The target is the RNase H type-1 domain of the Gag-Pol polyprotein of Jembrana disease virus. Retroviral RNase H cleaves the RNA strand of RNA–DNA hybrids.

Target sequence: IERYPTYYTDGGKKGSKAAAAYWREGKIRREVFPGTNQQAELKAVLMALQDGPAKMNIITDSRYAFEGMREEPETWGREGLWKEIGEELRRKEYVGVSWVPGHKGIGGNTEVDQEVQKALQ

The binder is an antibody Fv, which starts as: VH: QVQLVQSGAEVKKPGASVKVSCKASGYGFSDNPMNWMRQAPGQGLEWMGWIIILIEDPTYADKFQGRVTFTLDTSISTAYMELSRLRSDDTAVYYCARPEVSGGEYDYYWGQGTLVTVSS VL: DVVMTQSPLSLPVTLGQPASISCRSSQSLLRSNGDTYLHWYLQKPGQSPQLLIYLVSNRASGVPDRFSGSGSGTDFTLKISRVEAEDVGVYYCMQESSSPSTFGQGTKLEIK

Backbone model:
């Protein structure tokens, strides 16, 4: 089975400060902004979609992001980050999405979690 | 609705290998990892590892590293666990389990279990 | 690996009376995010485990309010305020704070 480029995404919050990041084979992108935990998780997914190729995978520990990405397009038509995610998804040929628990010391999820924590310090 | 159906019981001799199958239905096979656990008679549950199905990326508990292999056949939504160089203390019920992501909190859907008996 | 130690291992209880099960971990289960990944399961004979309590003190959906969990750090407790016949089985604590996830030895609850 073919493995498309895989982006591990994570977001977090400390006080009013939110951080979003993705990790892919040592490459990291992260952003800090005022926002919620859910906004951080979605921003991380959005950044991966913006930077990723037409066929890609996303691994997230966010139940919110995972469930939302599997919903019908009318959900994506909402304002804000979901609208942007929907626009990026329409440009893709394939996006695989899997949920993982975010605390298990698993490869790329551990890497991206560390970057989020560093950004929130 | 979610179902995990495992292969039947097996009797093996020490030194042999066993391969247990776990066929999934009622959900997206690649949505979340497949866990493998075992329970020896009269003992507690023991986590053996998992495989991130979407990317076929296994993680094995240290105790089983080098003896266990997780594989997949995505065309039939089936996960496999193969344990080699069997010993008598590998006698156990082996379970596949997937985390419930929607609606549930840290719960799992479990297969019915596969008894593997290792005896001379 | 984090060792989870349960006490008692056998727990005979009279119907309608309270029961308490202790679980101790070999290291703190508190994660830097403030969560403690300690869960309690009930396994009835011939059945797979079912979740009772997650993250120390939260009851899973459909679990009666006679079940409660408490604790922090390395010491945790499951309480049943009034034991009913349907509560018989083996209770396990399980941690997911550190890989690999590990289970306690189990506590067999029986009606006297």
């Amino acid at each position: 089975i073919e493995r498309y480029p895989t982006y591990y995404t994570d977001g977090g919050k400390k006080g009013s400060k939110a951080a979003a990041a993705y990790w892919r084979e040592g490459k990291i992108r992260r952003e800090v902004f005022p926002g919620t935990n859910q906004q951080a998780e979605l921003k991380a997914v959005l950044m991966a979609l913006q930077d990723g190729p037409a066929k890609m995978n996303i691994i997230t520990d966010s139940r919110y992001a995972f469930e939302g990405m599997r919903e019908e397009p009318e959900t994506w038509g909402r304002e804000g980050l979901w609208k942007e995610i929907g626009e990026e998804l329409r440009r893709k040929e394939y996006v695989g999405v899997s949920w993982v628990p975010g605390h298990k010391g698993i490869g790329g999820n551990t890497e991206v979690d560390q970057e989020v924590q560093k950004a929130l310090q | 609705q979610v179902q995990l159906v495992q292969s039947g019981a097996e009797v093996k001799k020490p030194g042999a290998s066993v391969k247990v199958s776990c066929k999934a239905s009622g959900y997206g096979f690649s949505d979340n990892p497949m866990n493998w656990m075992r329970q020896a008679p009269g003992q507690g549950l023991e986590w053996m590892g998992w495989i991130i199905i979407l990317i076929e990326d296994p993680t094995y508990a240290d105790k089983f590293q080098g003896r266990v292999t997780f594989t997949l056949d995505t065309s039939i939504s089936t996960a496999y666990m193969e344990l080699s160089r069997l010993r008598s203390d590998d006698t156990a019920v082996y379970y596949c389990a997937r985390p419930e992501v929607s609606g549930g909190e840290y719960d799992y859907y479990w297969g019915q279990g596969t008894l593997v008996t290792v005896s001379s | 690996d984090v060792v989870m130690t349960q006490s008692p291992l056998s727990l005979p209880v009279t119907l309608g009376q309270p029961a308490s099960i202790s679980c101790r971990s070999s290291q703190s289960l508190l994660r830097s995010n403030g969560d403690t990944y300690l869960h309690w399961y009930l396994q009835k004979p011939g059945q797979s485990p079912q979740l009772l309590i997650y993250l120390v003190s939260n009851r899973a959906s459909g679990v009666p309010d006679r079940f409660s969990g408490s604790g922090s750090g390395t010491d945790f407790t499951l309480k049943i305020s009034r034991v009913e016949a349907e509560d018989v089985g083996v209770y396990y604590c399980m941690q997911e704070s550190s890989s690999p996830s590990t289970f306690g030895q189990g506590t067999k609850l029986e009606i006297k």

The site includes a target strand ending in Trp99 and Val100, the following loop from Pro101 to Ile106, and a helix bearing Arg63, Phe66 and Arg70. Numbering runs sequentially along each chain, not by an antibody scheme. All structures and binding outcomes here are computed by a model, not measured.

## Mutant 1: heavy-chain Asn32Thr + Ser102Arg

With heavy-chain Asn32Thr + Ser102Arg, predicted binding is stronger than at the start, and this becomes the working design. In CDR-H1, threonine grazes target Ser98 and Trp99 just as asparagine does. In CDR-H3, serine lightly touches target Arg63 and Glu67, whereas arginine brushes Glu67 and Arg70. A positive charge near that glutamate may help, but such faint contacts neither explain the gain nor assign it to either mutation.

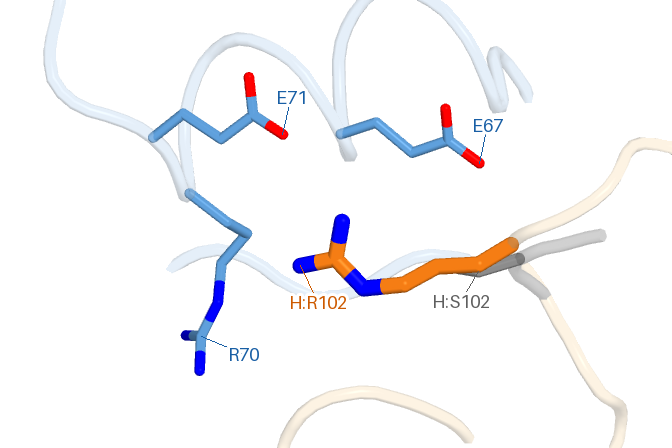
Heavy-chain Ser102Arg, with the old side chain in gray, the new one in orange, and target Glu67, Arg70 and Glu71 in blue. Here and below, any dashes link polar atoms that lie close in one sampled model; the description keeps to bonds found in a majority of the models.

## Mutant 2: light-chain Arg31Leu

Light-chain Arg31Leu ranks about level with the working design and is not kept. Either side chain rests against target His103, so this CDR-L1 contact appears not to need a charge at this stage.

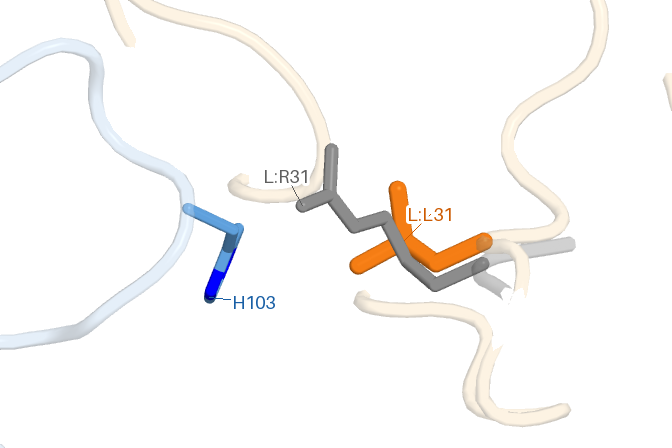
Light-chain Arg31Leu beside target His103.

## Mutant 3: heavy-chain Ile55Gln + light-chain Ser97His

Heavy-chain Ile55Gln + light-chain Ser97His is predicted to weaken binding and is dropped. In CDR-H2, glutamine keeps the contact with target Thr6, reaches Ile59 and hydrogen-bonds to Tyr8, but the backbone hydrogen bond to target Arg3 disappears. Neighboring heavy-chain Leu54 also loses target Gly96 and Val97. The CDR-L3 histidine only skims the target loop around His103. Looser packing along the strand may outweigh the new contacts, though neither mutation is tested alone.

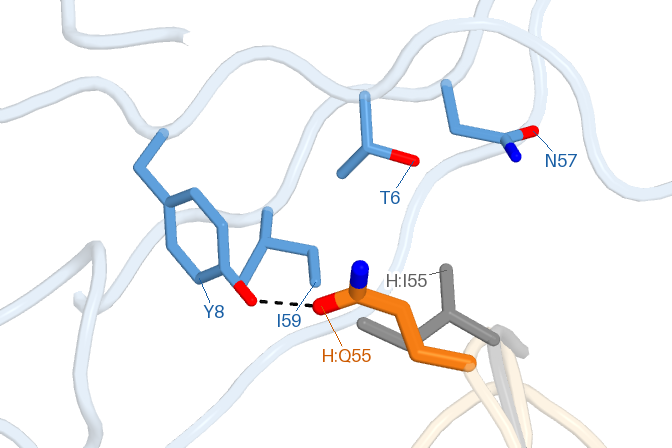
Heavy-chain Ile55Gln with target Thr6, Tyr8, Asn57 and Ile59.

## Mutant 4: heavy-chain Asp57Ile + Glu105Tyr

The calculation disfavors heavy-chain Asp57Ile + Glu105Tyr, so the working design stands. The CDR-H2 aspartate grazes target Tyr8, while isoleucine finds no steady partner. In CDR-H3, tyrosine turns a marginal contact with target Arg63 into packing and a backbone hydrogen bond, but heavy-chain Val101 stops packing against that arginine. The cost could come from this exchange or from leaving a hydrophobic isoleucine unpartnered.

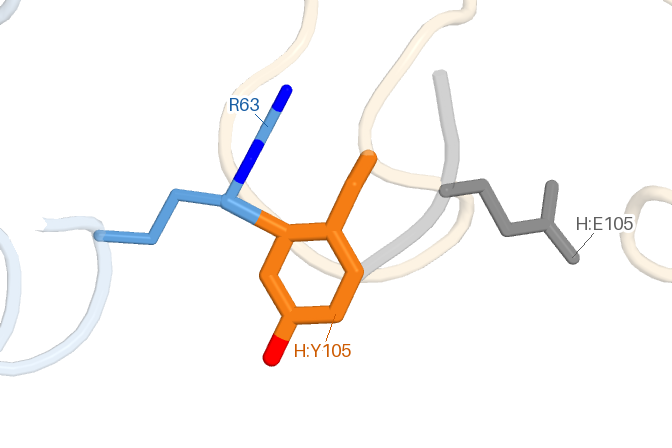
Heavy-chain Glu105Tyr next to target Arg63.

## Mutant 5: heavy-chain Gly103Phe

Heavy-chain Gly103Phe leaves predicted binding about the same and is not adopted. The CDR-H3 glycine is just within reach of target Glu67, whereas phenylalanine lies against target Tyr64. Light-chain Asn33 gains a hydrogen bond to target His103, but some packing against target Arg63 and Lys104 is lost. The gains and losses plausibly cancel.

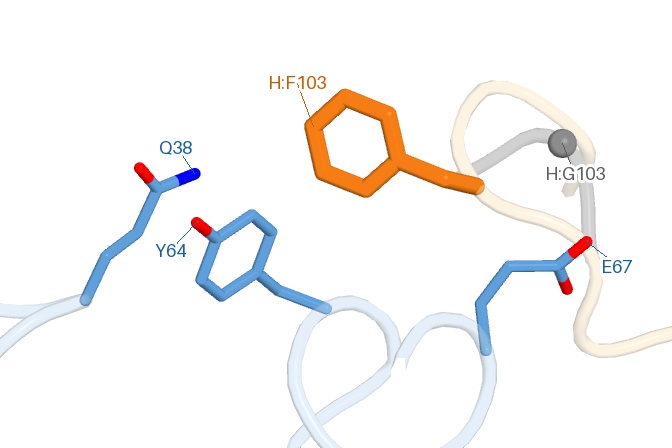
Heavy-chain Gly103Phe with target Gln38, Tyr64 and Glu67, the old binder overlaid on the new pose.

## Mutant 6: heavy-chain Glu105Arg

The charge reversal heavy-chain Glu105Arg makes no clear difference to the ranking and is set aside. The new residue's backbone hydrogen-bonds to target Arg63, while heavy-chain Glu100 loses its own backbone bond there. Glutamate at position 105 hardly engages that arginine, which may be why its charge matters so little.

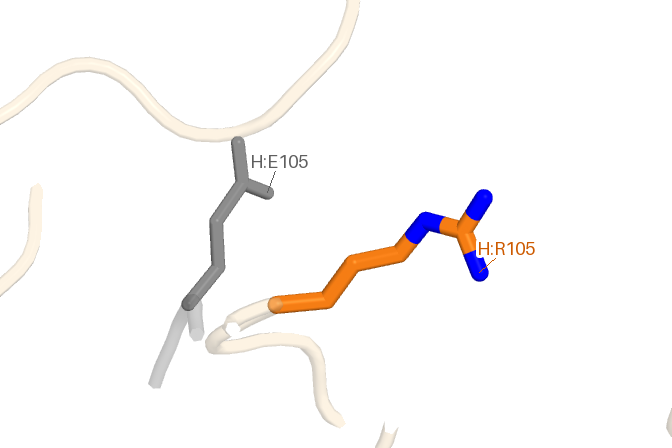
Heavy-chain Glu105Arg, the old binder overlaid on the new pose, with no target residue near enough to draw.

## Mutant 7: heavy-chain Ser30Tyr + Val101Asn

Predicted binding holds steady with heavy-chain Ser30Tyr + Val101Asn, and neither is carried forward. Position 30 in CDR-H1 bonds to target Ser98 through its backbone, which tyrosine preserves. The CDR-H3 valine sits against target Arg63, Phe66 and Trp99; asparagine gives these up for a backbone hydrogen bond to target Arg70. New packing by heavy-chain Asp31, Thr32 and Glu105 may compensate.

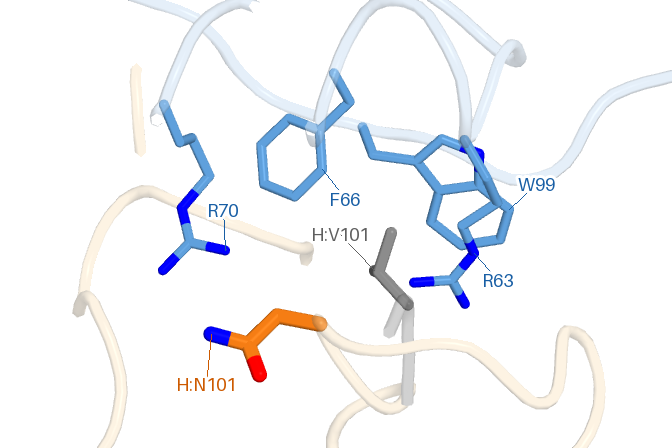
Heavy-chain Val101Asn among target Arg63, Phe66, Arg70 and Trp99.

## Mutant 8: heavy-chain Asp31Met + Leu54Met + Glu105Trp + light-chain Tyr37Ser

Heavy-chain Asp31Met + Leu54Met + Glu105Trp + light-chain Tyr37Ser ranks far worse and is discarded. In the working design, heavy-chain Asp31 forms a salt bridge with target Arg70, and heavy-chain Leu54 covers target Asn57 and Gly96 through Ser98. The other two positions contribute little contact. The mutant cannot be placed reliably on the target, so its contacts are unknown. Disturbing both well-engaged residues is a plausible cause, but no single mutation can be blamed.

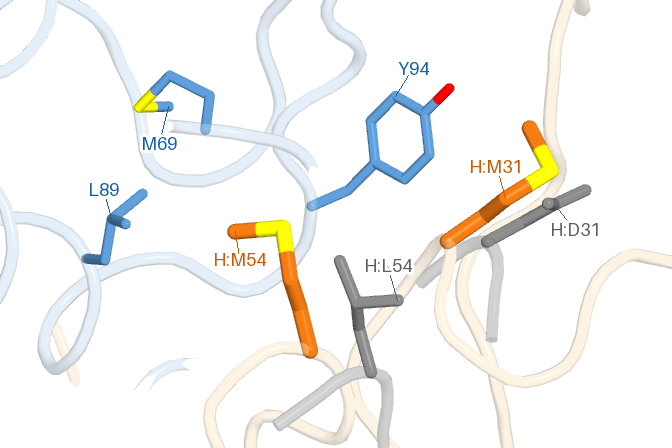
Heavy-chain Leu54Met and Asp31Met with target Met69, Leu89 and Tyr94, the old binder overlaid on the new pose.

## Mutant 9: heavy-chain Asp31Asn

Heavy-chain Asp31Asn is neither favored nor disfavored, and aspartate stays. Asparagine replaces the salt bridge to target Arg70 with a hydrogen bond and adds another to the backbone of target Val97. Packing against target Phe66 and backbone bonds to Ser98 and Trp99 all survive. Shape and hydrogen bonding thus seem to matter more here than charge.

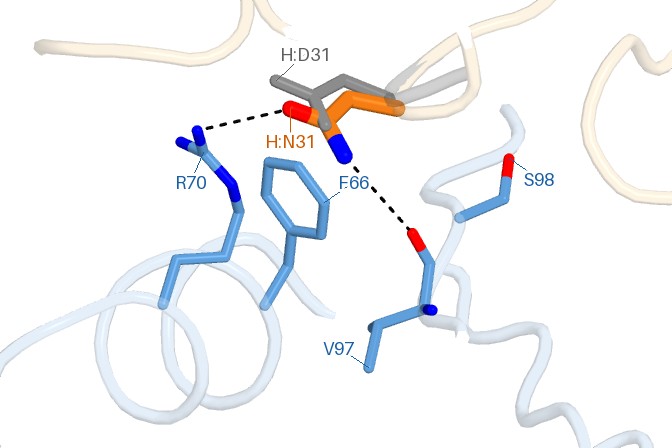
Heavy-chain Asp31Asn with target Phe66, Arg70, Val97 and Ser98.

## Mutant 10: light-chain Tyr37Thr

Light-chain Tyr37Thr is predicted to stabilize the complex and joins the working design. By now the CDR-L1 tyrosine only brushes target His103, and threonine makes no lasting target contact, so direct contacts do not explain the gain. Removing the ring may let nearby loops settle differently. Serine here in mutant 8 is no test of that idea, because three other mutations accompany it.

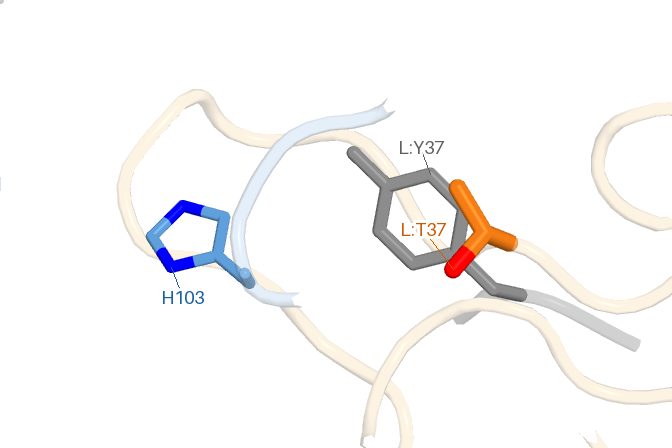
Light-chain Tyr37Thr near target His103.

## Mutant 11: heavy-chain Tyr106Lys

With heavy-chain Tyr106Lys, predicted binding is weaker, so tyrosine is retained. This CDR-H3 tyrosine lies against target Arg63, and aromatic rings generally suit arginine's flat, charged group. Lysine instead brings a positive charge close to it. Repulsion and lost packing are the likely causes.

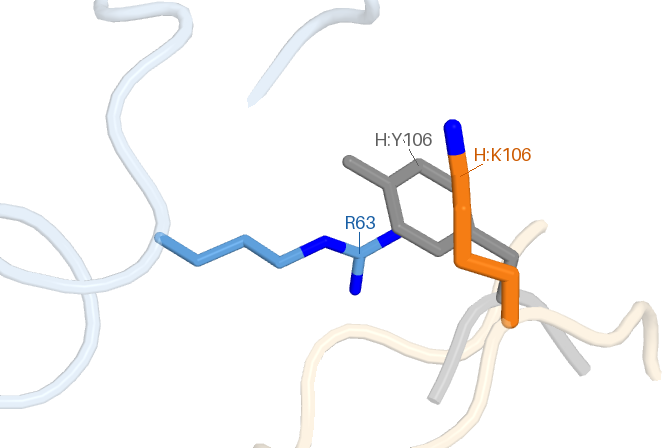
Heavy-chain Tyr106Lys beside target Arg63.

## Mutant 12: heavy-chain Pro99Tyr + Val101Tyr

Heavy-chain Pro99Tyr + Val101Tyr probably ranks worse and is not kept. Both CDR-H3 positions still contact target Trp99, and the tyrosines add hydrogen bonds to target Lys104 and Trp99, respectively. However, heavy-chain position 101 loses target Phe66 and its backbone bond to Arg63, while heavy-chain Trp50 loses target Lys104. Two large rings may fit this surface less well than compact side chains.

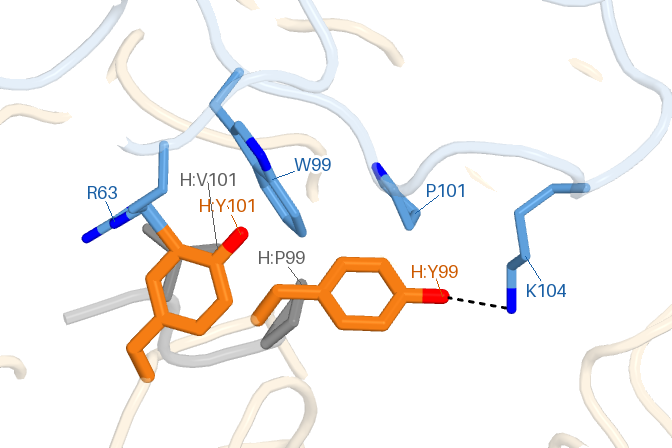
Heavy-chain Val101Tyr and Pro99Tyr with target Arg63, Trp99, Pro101 and Lys104, the old binder overlaid on the new pose.

## Mutant 13: heavy-chain Ile52Lys

The ranking hardly moves with heavy-chain Ile52Lys, leaving the working design unchanged. The CDR-H2 isoleucine makes nonpolar contact with target Val100 and Ile106, whereas lysine hydrogen-bonds to target Tyr8 and Asn109. With both kinds of partner in reach, the trade appears roughly even.

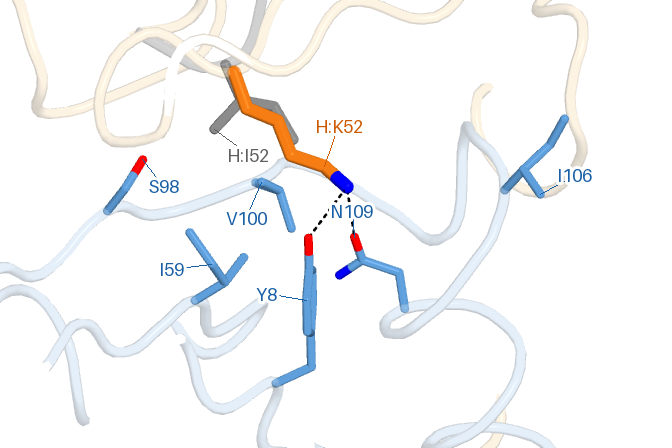
Heavy-chain Ile52Lys with target Tyr8, Ile59, Ser98, Val100, Ile106 and Asn109.

## Mutant 14: heavy-chain Ile53Val + Asp107Glu + light-chain Asp35Glu + Ser98His

Heavy-chain Ile53Val + Asp107Glu + light-chain Asp35Glu + Ser98His is predicted to strengthen binding, and all four enter the working design. Neither heavy-chain position holds a steady target contact before or after, and the CDR-L3 histidine, like serine, only skims target His103 and Lys104. In CDR-L1, glutamate is one methylene longer than the unengaged aspartate and forms a salt bridge with target Arg63. Heavy-chain Gly104 gains a backbone bond to the same arginine, and light-chain Ser32 hydrogen-bonds to target Asp10. The salt bridge is an attractive explanation, but no mutant isolates it.

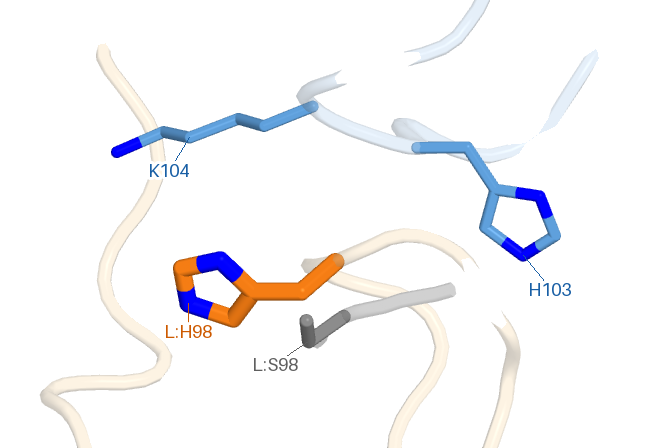
Light-chain Ser98His with target His103 and Lys104.

## Mutant 15: light-chain Ser97Thr + His98Ser

Light-chain Ser97Thr + His98Ser ranks about the same and is not adopted. The backbone-to-backbone hydrogen bond from CDR-L3 position 97 moves from target Lys104 to His103, and the restored serine remains peripheral. This suggests that light-chain His98 is dispensable, although the accompanying threonine could mask an effect.

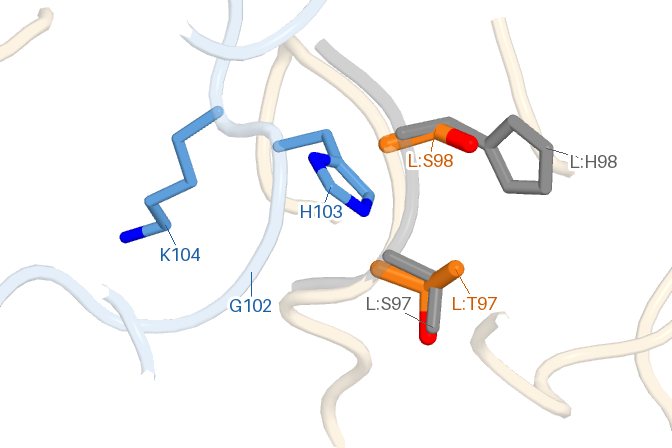
Light-chain Ser97Thr and His98Ser with target Gly102, His103 and Lys104.

## Mutant 16: heavy-chain Pro99Thr

Predicted binding is essentially unchanged by heavy-chain Pro99Thr, so proline stays. Both residues lean against target Trp99, suggesting that another compact side chain can stand in for the proline ring.

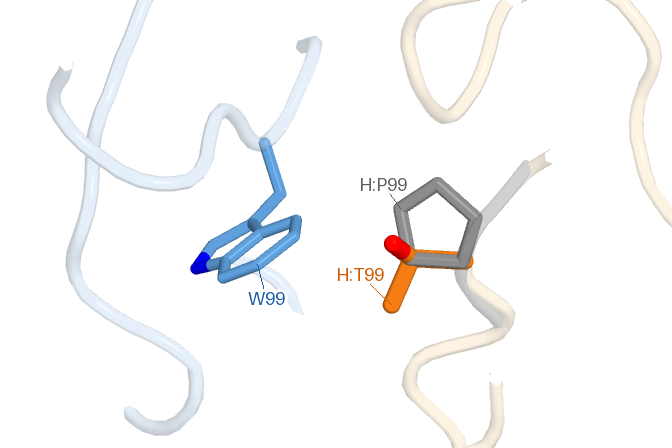
Heavy-chain Pro99Thr against target Trp99.

## The final design and what the target wants

Mutant 14 is the best design overall, ranking far better than the start, with a confidently predicted interface. It carries heavy-chain Asn32Thr + Ile53Val + Ser102Arg + Asp107Glu and light-chain Asp35Glu + Tyr37Thr + Ser98His.

Final sequence: VH: QVQLVQSGAEVKKPGASVKVSCKASGYGFSDTPMNWMRQAPGQGLEWMGWIIVLIEDPTYADKFQGRVTFTLDTSISTAYMELSRLRSDDTAVYYCARPEVRGGEYEYYWGQGTLVTVSS VL: DVVMTQSPLSLPVTLGQPASISCRSSQSLLRSNGETTLHWYLQKPGQSPQLLIYLVSNRASGVPDRFSGSGSGTDFTLKISRVEAEDVGVYYCMQESHSPSTFGQGTKLEIK

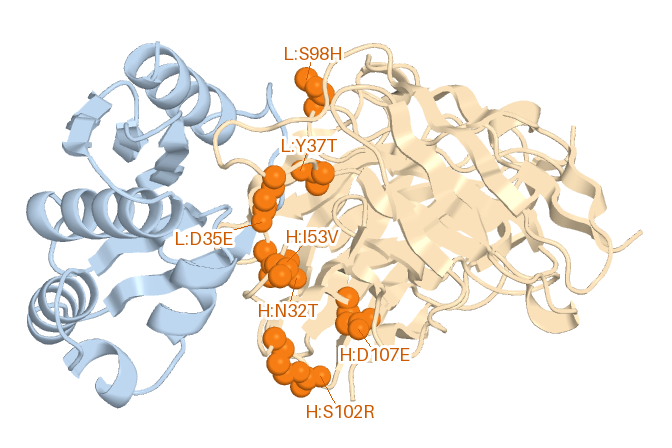
The final complex, with the target in pale blue, the binder in pale orange and side chains that differ from the start as orange spheres.

Along the target strand, the predictions favor a short polar residue, aspartate or asparagine, at heavy-chain 31, whose backbone bonds to target Ser98 and Trp99 while its side chain meets Arg70. Nonpolar packing surrounds it: heavy-chain Leu54 and Ile55 lie on the target's strands, and heavy-chain Pro33 and Trp50 cover target Val100 and Pro101. Compact residues suit heavy-chain 99 and 101, beside target Trp99.

On the helix side, the favored design offers light-chain Glu35 to target Arg63 and keeps an aromatic ring at heavy-chain 106, which ends up against target Trp99. Threonine is preferred to tyrosine at light-chain 37, and the backbones of light-chain Ser97 and Ser99 hold target Lys104.

The predictions argue against lysine at heavy-chain 106, against combinations that disturb heavy-chain Asp31, Leu54 or Ile55 and their strand contacts, and probably against paired tyrosines at heavy-chain 99 and 101. A new contact often displaces an old one, so each mutation has to be judged across the whole interface.